# Side-chain replacements in a minibinder against a WYL domain-containing protein

The target is a WYL domain-containing protein from Brevibacillus.

Target sequence: MIQELRRYAARQQAVEIIYLKKDGEASRRTIRVVHIDGNKGSLKAYCYRRKAYRVFVLENILAIAPVSGYFAG

Starting binder sequence: MKIILANPKYMSKKERKLYRKYKKNIPKIYRKAKKKVKKLGKKASPIEIEAVALYEKLKNDPNAELQIAIILIILVVIVKDDDDD

Predicted complex (target, then binder):
């Protein structure tokens, strides 16, 4: 999982994730990964819905897929 | 492009709580998710398509309980809303 995220970050490829939130519910997010801290187990990404950068816990990401139709920029 | 699923050795506390909450309704949640994927057709995301397909493949596999639990959580997200609630 982390190697695939690093590849998507390098290509500036937007991804859809299923993310387990702090409240115990899961959500779907479209993000562009900026930085991955493998030692901390976190990633910083731009969240397209929120229009903001956020930090996600890698352990709470349940699924990842590339999203077509988004352009790098 | 393929989806990548979490492959943990055990369910976390949060995952177990969600699984227990929704496992009684798996057939209903699966049917709703399958109907949504069929309605979306080409517009369905890879996560939506693959989660439905994997559940169908694994639903009768006694060795796949952990995988089914993760897939169920994904199916719940798919059927509840595309919005950020």
């Amino acid at each position: 999982m982390i190697q695939e995220l690093r590849r998507y970050a390098a290509r500036q490829q937007a991804v859809e994730i299923i993310y387990l939130k702090k409240d115990g519910e899961a959500s779907r997010r479209t993000i562009r990964v900026v930085h991955i801290d493998g030692n901390k187990g976190s990633l910083k990404a731009y969240c397209y819905r929120r229009k903001a950068y956020r930090v996600f816990v890698l352990e709470n990401i349940l699924a990842i897929a590339p999203v077509s139709g988004y352009f790098a920029g | 492009m393929k989806i990548i699923l979490a492959n943990p050795k055990y369910m976390s506390k949060k995952e177990r709580k969600l699984y227990r909450k929704y496992k009684k309704n798996i057939p209903k949640i699966y049917r709703k998710a399958k109907k949504k994927v069929k309605k979306l057709g080409k517009k369905a995301s890879p996560i939506e398509i693959e989660a439905v397909a994997l559940y169908e493949k694994l639903k009768n596999d006694p060795n796949a309980e952990l995988q089914i639990a993760i897939i169920l959580i994904i199916l719940v997200v798919i059927v509840k809303d595309d919005d950020d609630d």

All structures and effects on binding described here are computed predictions, not measurements.

## The N-terminal loop and the binder helices

The first candidate combines I3F and E48S. In the starting binder, I3 rests on target A65 and E48 forms a salt bridge with target R28. Applied to this parent, the pair is predicted to be binding-neutral and is not kept. F3 lies against target A63, while S48 loses the bridge.

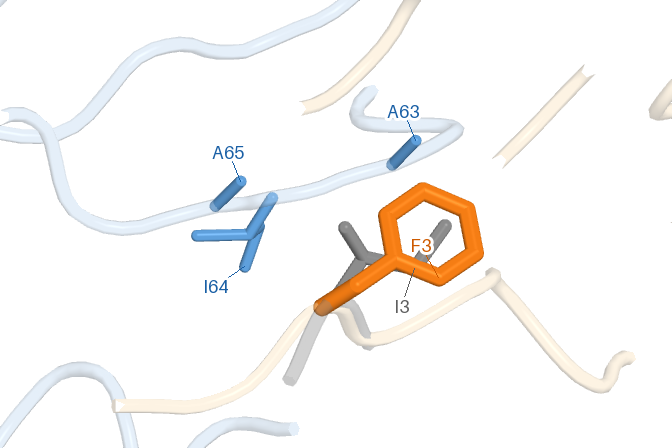
I3F beside target A63, I64 and A65, with the old side chain gray, the new one orange and target residues blue. Dashes in these pictures mark polar contacts in a single prediction; a bond that most other predictions lack is treated as absent in the text.

L18N and D83E alter a helix 1 contact with target G24 and a helix 4 salt bridge to target R49. Versus the parent, the variant is predicted to bind equally well and is set aside. N18 hydrogen-bonds to the target G24 backbone and E83 bridges target R28 and R49, perhaps only replacing interactions with water.

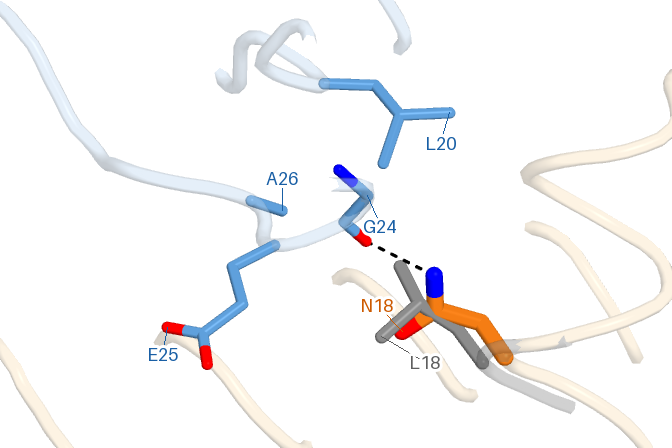
L18N near target L20, G24, E25 and A26.

S45T changes a loop residue hydrogen-bonded to target E16, and I74Y a helix 4 residue against target I18 and A63. The predicted consequence for complex formation is a loss, so the parent stays. Both new residues keep those contacts, but binder I3, L5 and I73 lose theirs, suggesting that added bulk shifts the fit.

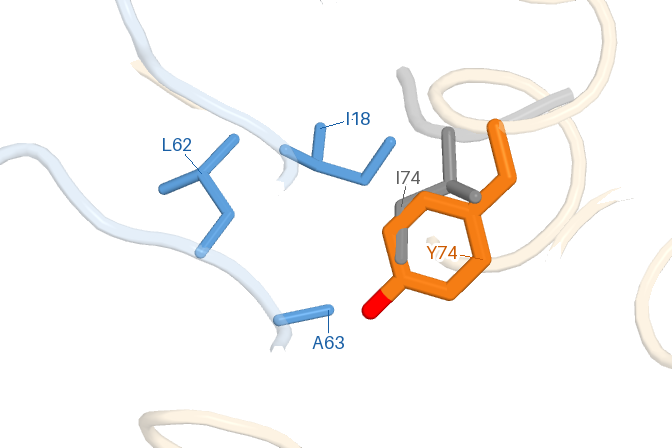
I74Y beside target I18, L62 and A63.

K2S and D84H lie near the binder's ends, where K2 grazes target Y8, I64 and P66, and D84 grazes target R49. In the model, the variant looks like a better binder and becomes the parent. S2 only brushes target P66 and H84 has no stable partner, so the contacts do not explain the gain.

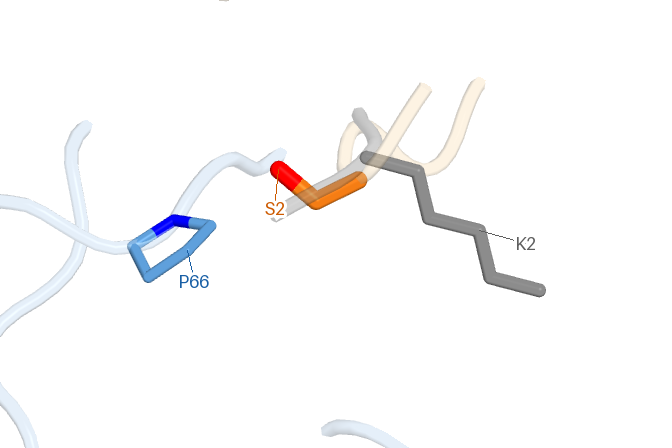
K2S beside target P66.

## Helices 3 and 4 and the target strands

I47K and E48G change helix 3, where I47 covers target E16, I18, A63 and A65, and E48 pairs with target R28. The replacements are predicted to disfavor binding strongly and are dropped. K47 forms a salt bridge with target E16 and a hydrogen bond to the target P66 backbone. These probably cannot repay the lost packing on target I18 and A63 and the lost bridge at G48, which may also loosen the helix.

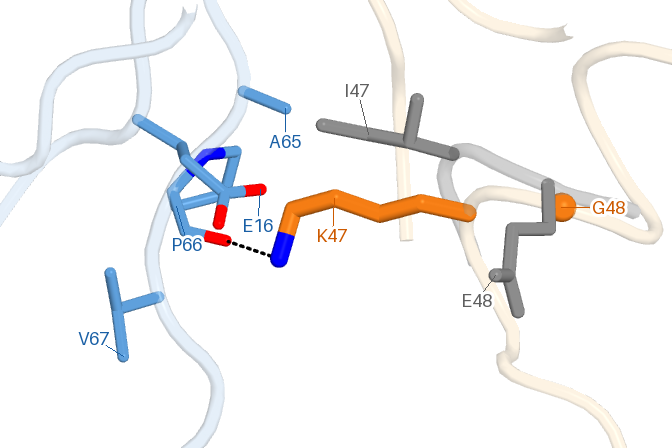
I47K and E48G near target E16, A65, P66 and V67, with the old binder laid onto the new pose.

S45A and D81E alter a hydrogen bond to target E16 and a salt bridge to target R28. The variant is expected to bind as well as the parent, which stays. A45 cannot make the hydrogen bond, while E81 keeps the bridge, so the serine hydroxyl seems dispensable in this pairing.

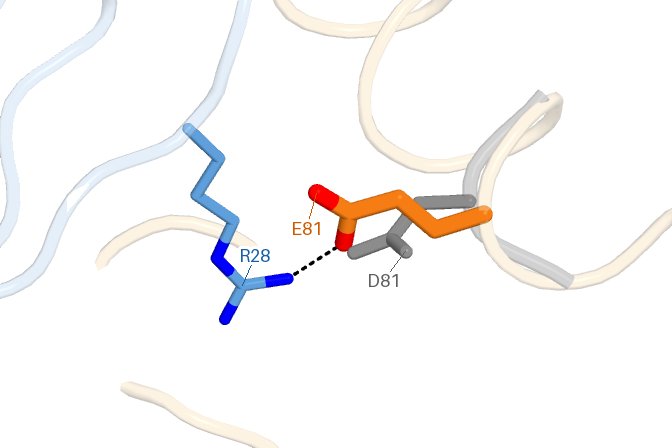
D81E beside target R28.

P8K replaces a loop proline with no lasting target contact, and P46I a helix 3 proline resting on target A65. The computed effect on complex formation is a gain, and both are carried forward. K8 hydrogen-bonds to the target E59 backbone, and I46 spans target A65 and P66. Either the new bond or the broader nonpolar contact could be responsible.

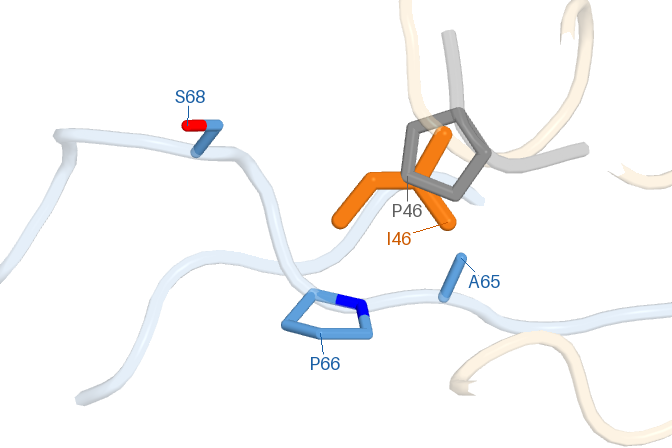
P46I beside target A65, P66 and S68.

M1Q and I49R replace residues that make no steady contact with the target in the new parent. The modelled variant looks neither better nor worse and is not kept. Q1 merely skims target P66 and R49 finds no partner, consistent with peripheral positions.

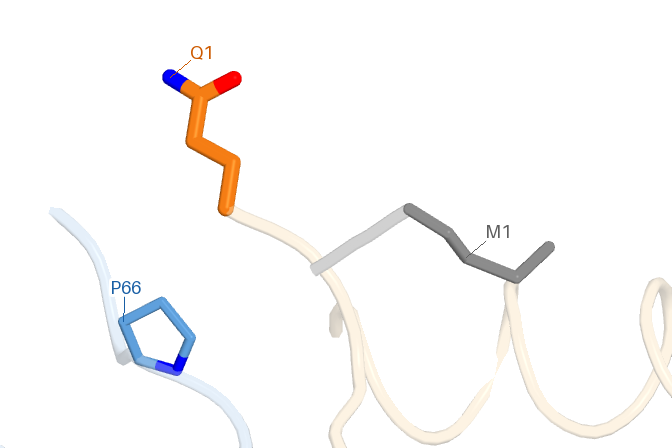
M1Q near target P66, with the old binder laid onto the new pose.

L18Y changes a residue loosely touching target L20 and G24 to A26, and I47F one seated on target E16, I17, I18 and A65. Applied to the parent, they strongly disfavor predicted binding and are discarded. Y18 meets target E25 and A26, and F47 adds target A63 and I64, but binder S45 loses its hydrogen bond. Wider contact may come at the price of crowding.

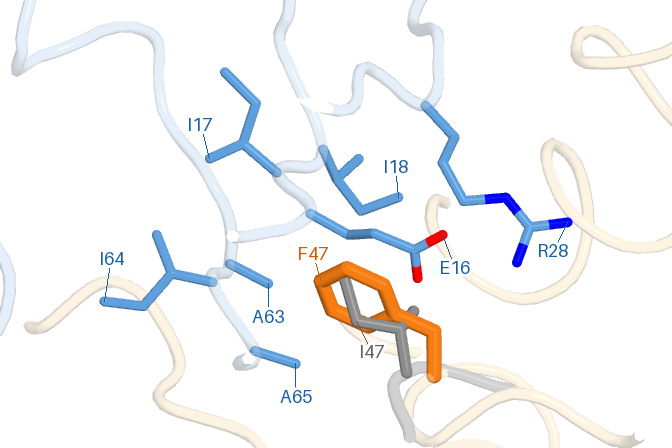
I47F among target E16 to I18, R28 and A63 to A65.

I70V and D81Q lie in helix 4, where I70 grazes target L62 and D81 pairs with target R28. The candidate is predicted to match the parent, which is retained. V70 remains marginal and Q81 loses the bridge, while a new one between binder K80 and target E25 may compensate.

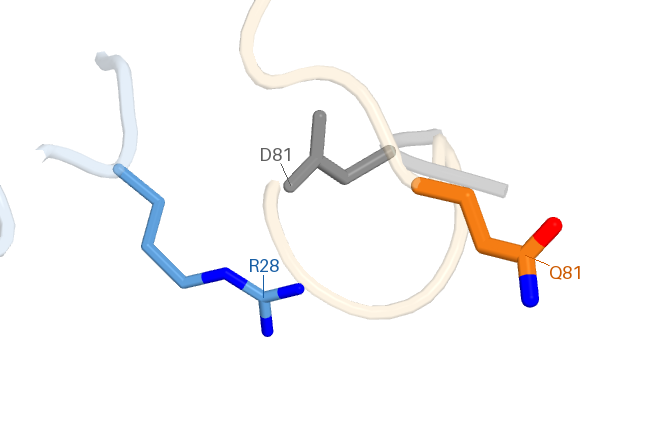
D81Q beside target R28.

A6Y alters a loop residue that touches target L62 and shares a backbone hydrogen bond with it; V77S alters one nestled against target I18, A26, S27 and R28. The predicted result for complex formation is a large loss, and neither is kept. Y6 leaves target L62 for target M1, and S77 retains only target A26. Either disruption could account for the loss.

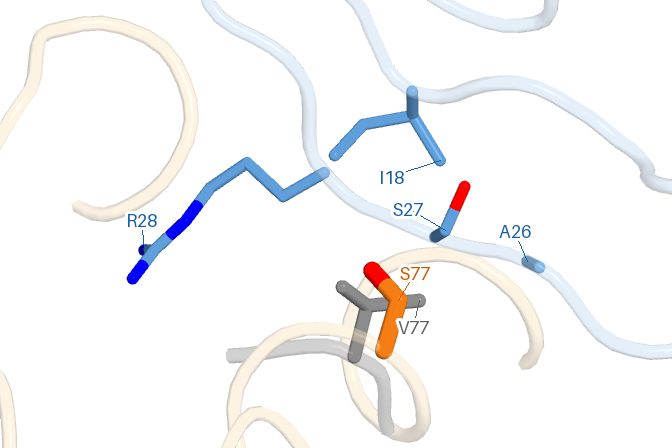
V77S beside target I18, A26, S27 and R28.

## The N-terminal loop, helix 1 and contacts around target R28

I4V shortens a residue that touches target M1, E4 and I64 and bonds to the backbone of the last; L18R replaces a loose contact near target G24. In the model, the variant looks level with the parent, which stays. V4 preserves these contacts, suggesting that a smaller side chain suffices. R18 gains a salt bridge to target E25 and a hydrogen bond to target G24, without net benefit.

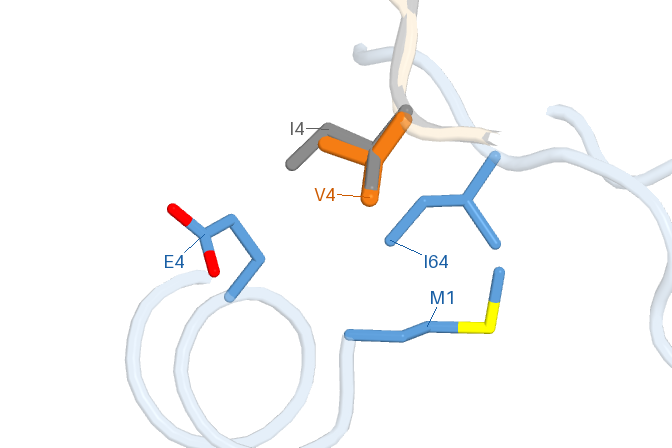
I4V beside target M1, E4 and I64.

E15I changes a helix 1 residue lying on target L20 and L62, and V76A one with no stable target contact. Together they are computed to be binding-neutral and are not adopted. I15 touches the same partners, so charge seems unnecessary there.

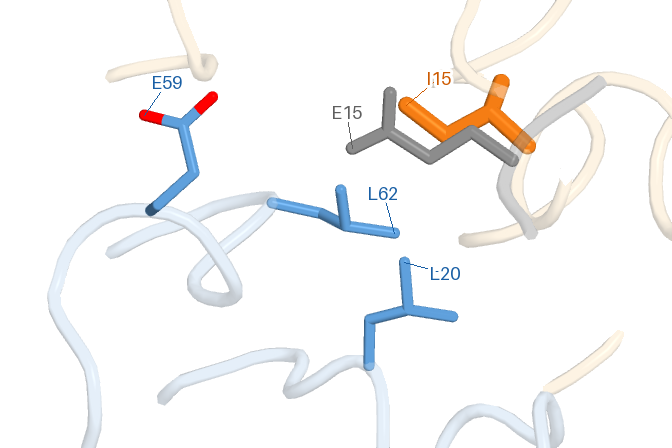
E15I near target L20, E59 and L62.

S2A and A6F alter the contact with target P66 and the residue backbone-bonded to target L62. Versus the parent, this is predicted to be the weaker binder and is dropped. A2 only skims the target, F6 has no steady partner, and binder I3 takes over from I4 in bonding to target I64. The ring may push the loop out of register.

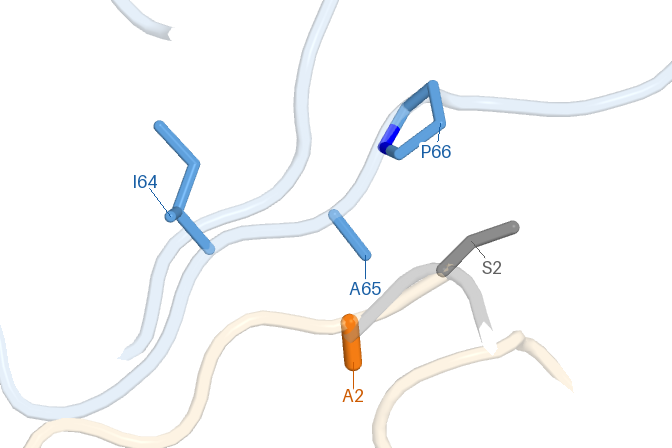
S2A near target I64, A65 and P66.

The next candidate pairs A6F, again at the contact with target L62, with E48W, at the salt bridge to target R28. The modelled consequence for complex formation is a large loss, so the parent stands. F6 again disengages as binder I3 bonds to target I64, and W48 touches target R28 without pairing charges. The recurring shift points to poor tolerance of bulk at position 6, and tryptophan may add to the cost.

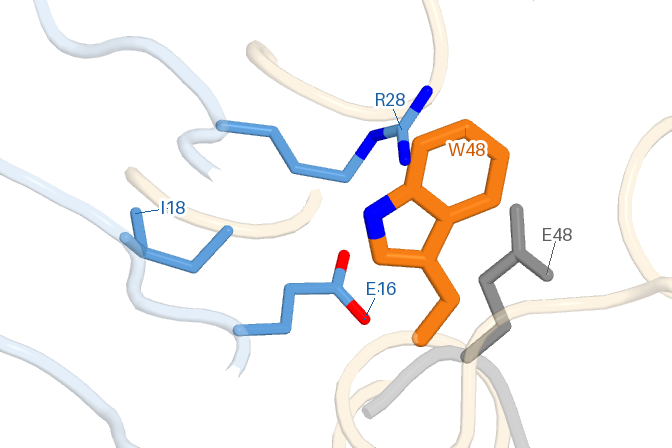
E48W near target E16, I18 and R28.

S2Q changes the residue against target P66, and K36R a helix 2 positive charge close to target R28. The variant looks neither stronger nor weaker in the prediction and is set aside. Q2 keeps the contact and R36 keeps the like-charge pairing, which probably explains the tie.

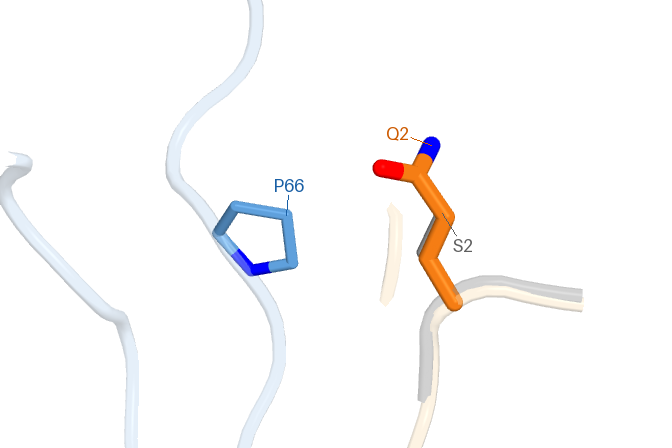
S2Q beside target P66.

E15W replaces the side chain lying on target L20 and L62, and D81Y a salt-bridge partner of target R28. Applied to the parent, they are expected to disfavor binding and are not kept. Both rings only graze those residues. Since earlier candidates tolerate losing either charge, poor accommodation of the rings is the likelier cause.

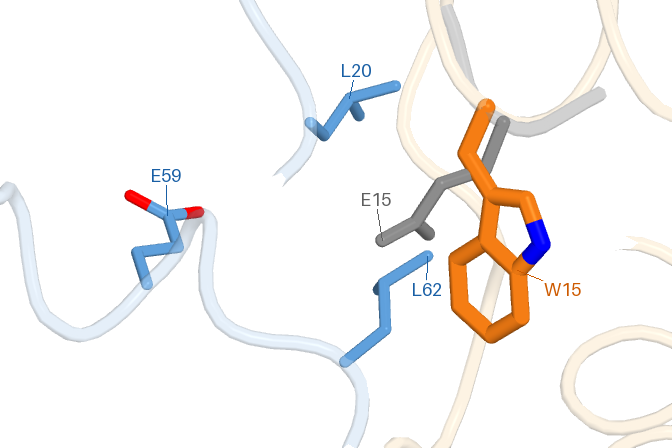
E15W near target L20, E59 and L62.

I4K alters the contact with target M1, E4 and I64, and L18Y the light contact around target G24. The variant is predicted to be an equally good binder, and the parent remains. K4 loses target M1 but keeps the backbone bond to target I64, which may matter more than the side chain. Y18 rests on target E25 and A26.

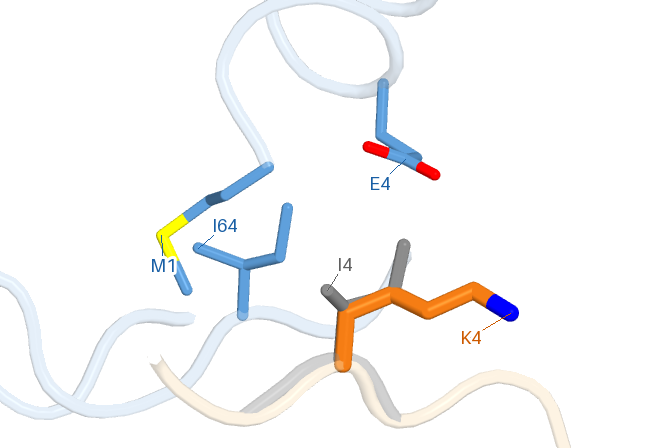
I4K beside target M1, E4 and I64.

L18Q changes that same light contact, and I47F the residue seated on target E16 to I18 and A65. The computed effect on complex formation is a large loss, and the pair is discarded. Q18 hydrogen-bonds to the target G24 backbone, while F47 again spreads onto target A63 and I64 as binder S45 loses its bond. Position 18 accepts varied replacements elsewhere, so an oversized F47 is the likely cause.

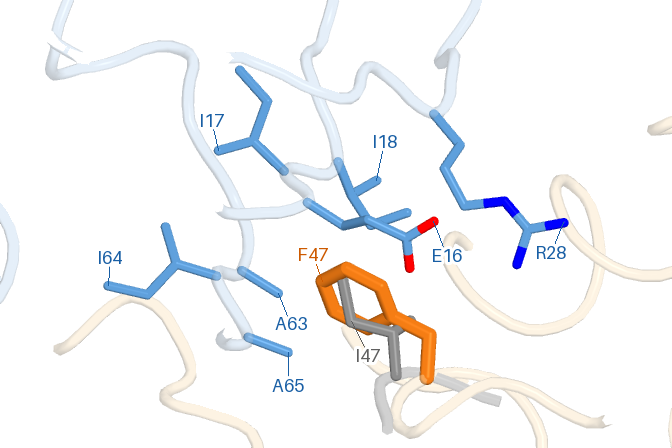
I47F among target E16 to I18, R28 and A63 to A65.

## What this target wants from a binder

The best design carries K2S, P8K, P46I and D84H. It is predicted to bind far better than the starting design, with a confidently modelled interface.

Final binder sequence: MSIILANKKYMSKKERKLYRKYKKNIPKIYRKAKKKVKKLGKKASIIEIEAVALYEKLKNDPNAELQIAIILIILVVIVKDDDHD

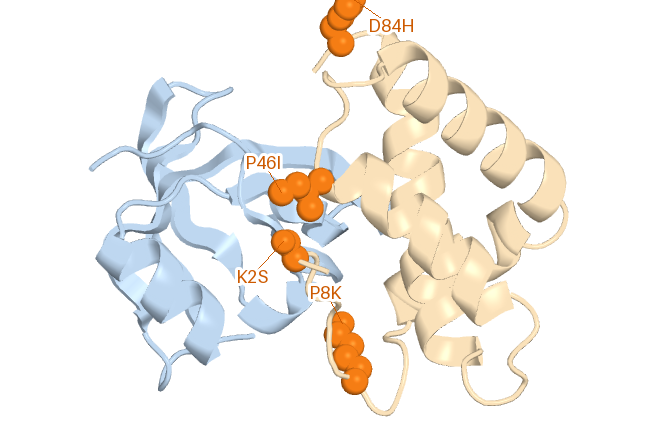
The final complex, with the target pale blue, the binder pale orange and side chains that differ from the start as orange spheres.

The predictions favor aliphatic side chains of moderate size on the target strands: binder I46 on target A65 and P66, and binder I47, I74 and V77 around target I18. They also favor an N-terminal loop whose backbone bonds to target I64 and L62 through positions 4 and 6. Position 4 accepts isoleucine, valine or lysine, whereas position 6 appears to need a small residue. The predicted gains come in pairs, S2 with H84 and K8 with I46, so no single replacement earns the credit.

Binder E48 and D81 complement target R28, although either charge can be lost in an otherwise tolerated candidate, and extra polar contacts from position 18 bring no evident benefit. On the evidence of paired replacements, the predictions favor avoiding aromatic rings at positions 6 and 47 above all. More tentatively, they argue against rings at 15, 48, 74 and 81, lysine at 47, glycine at 48 and serine at 77.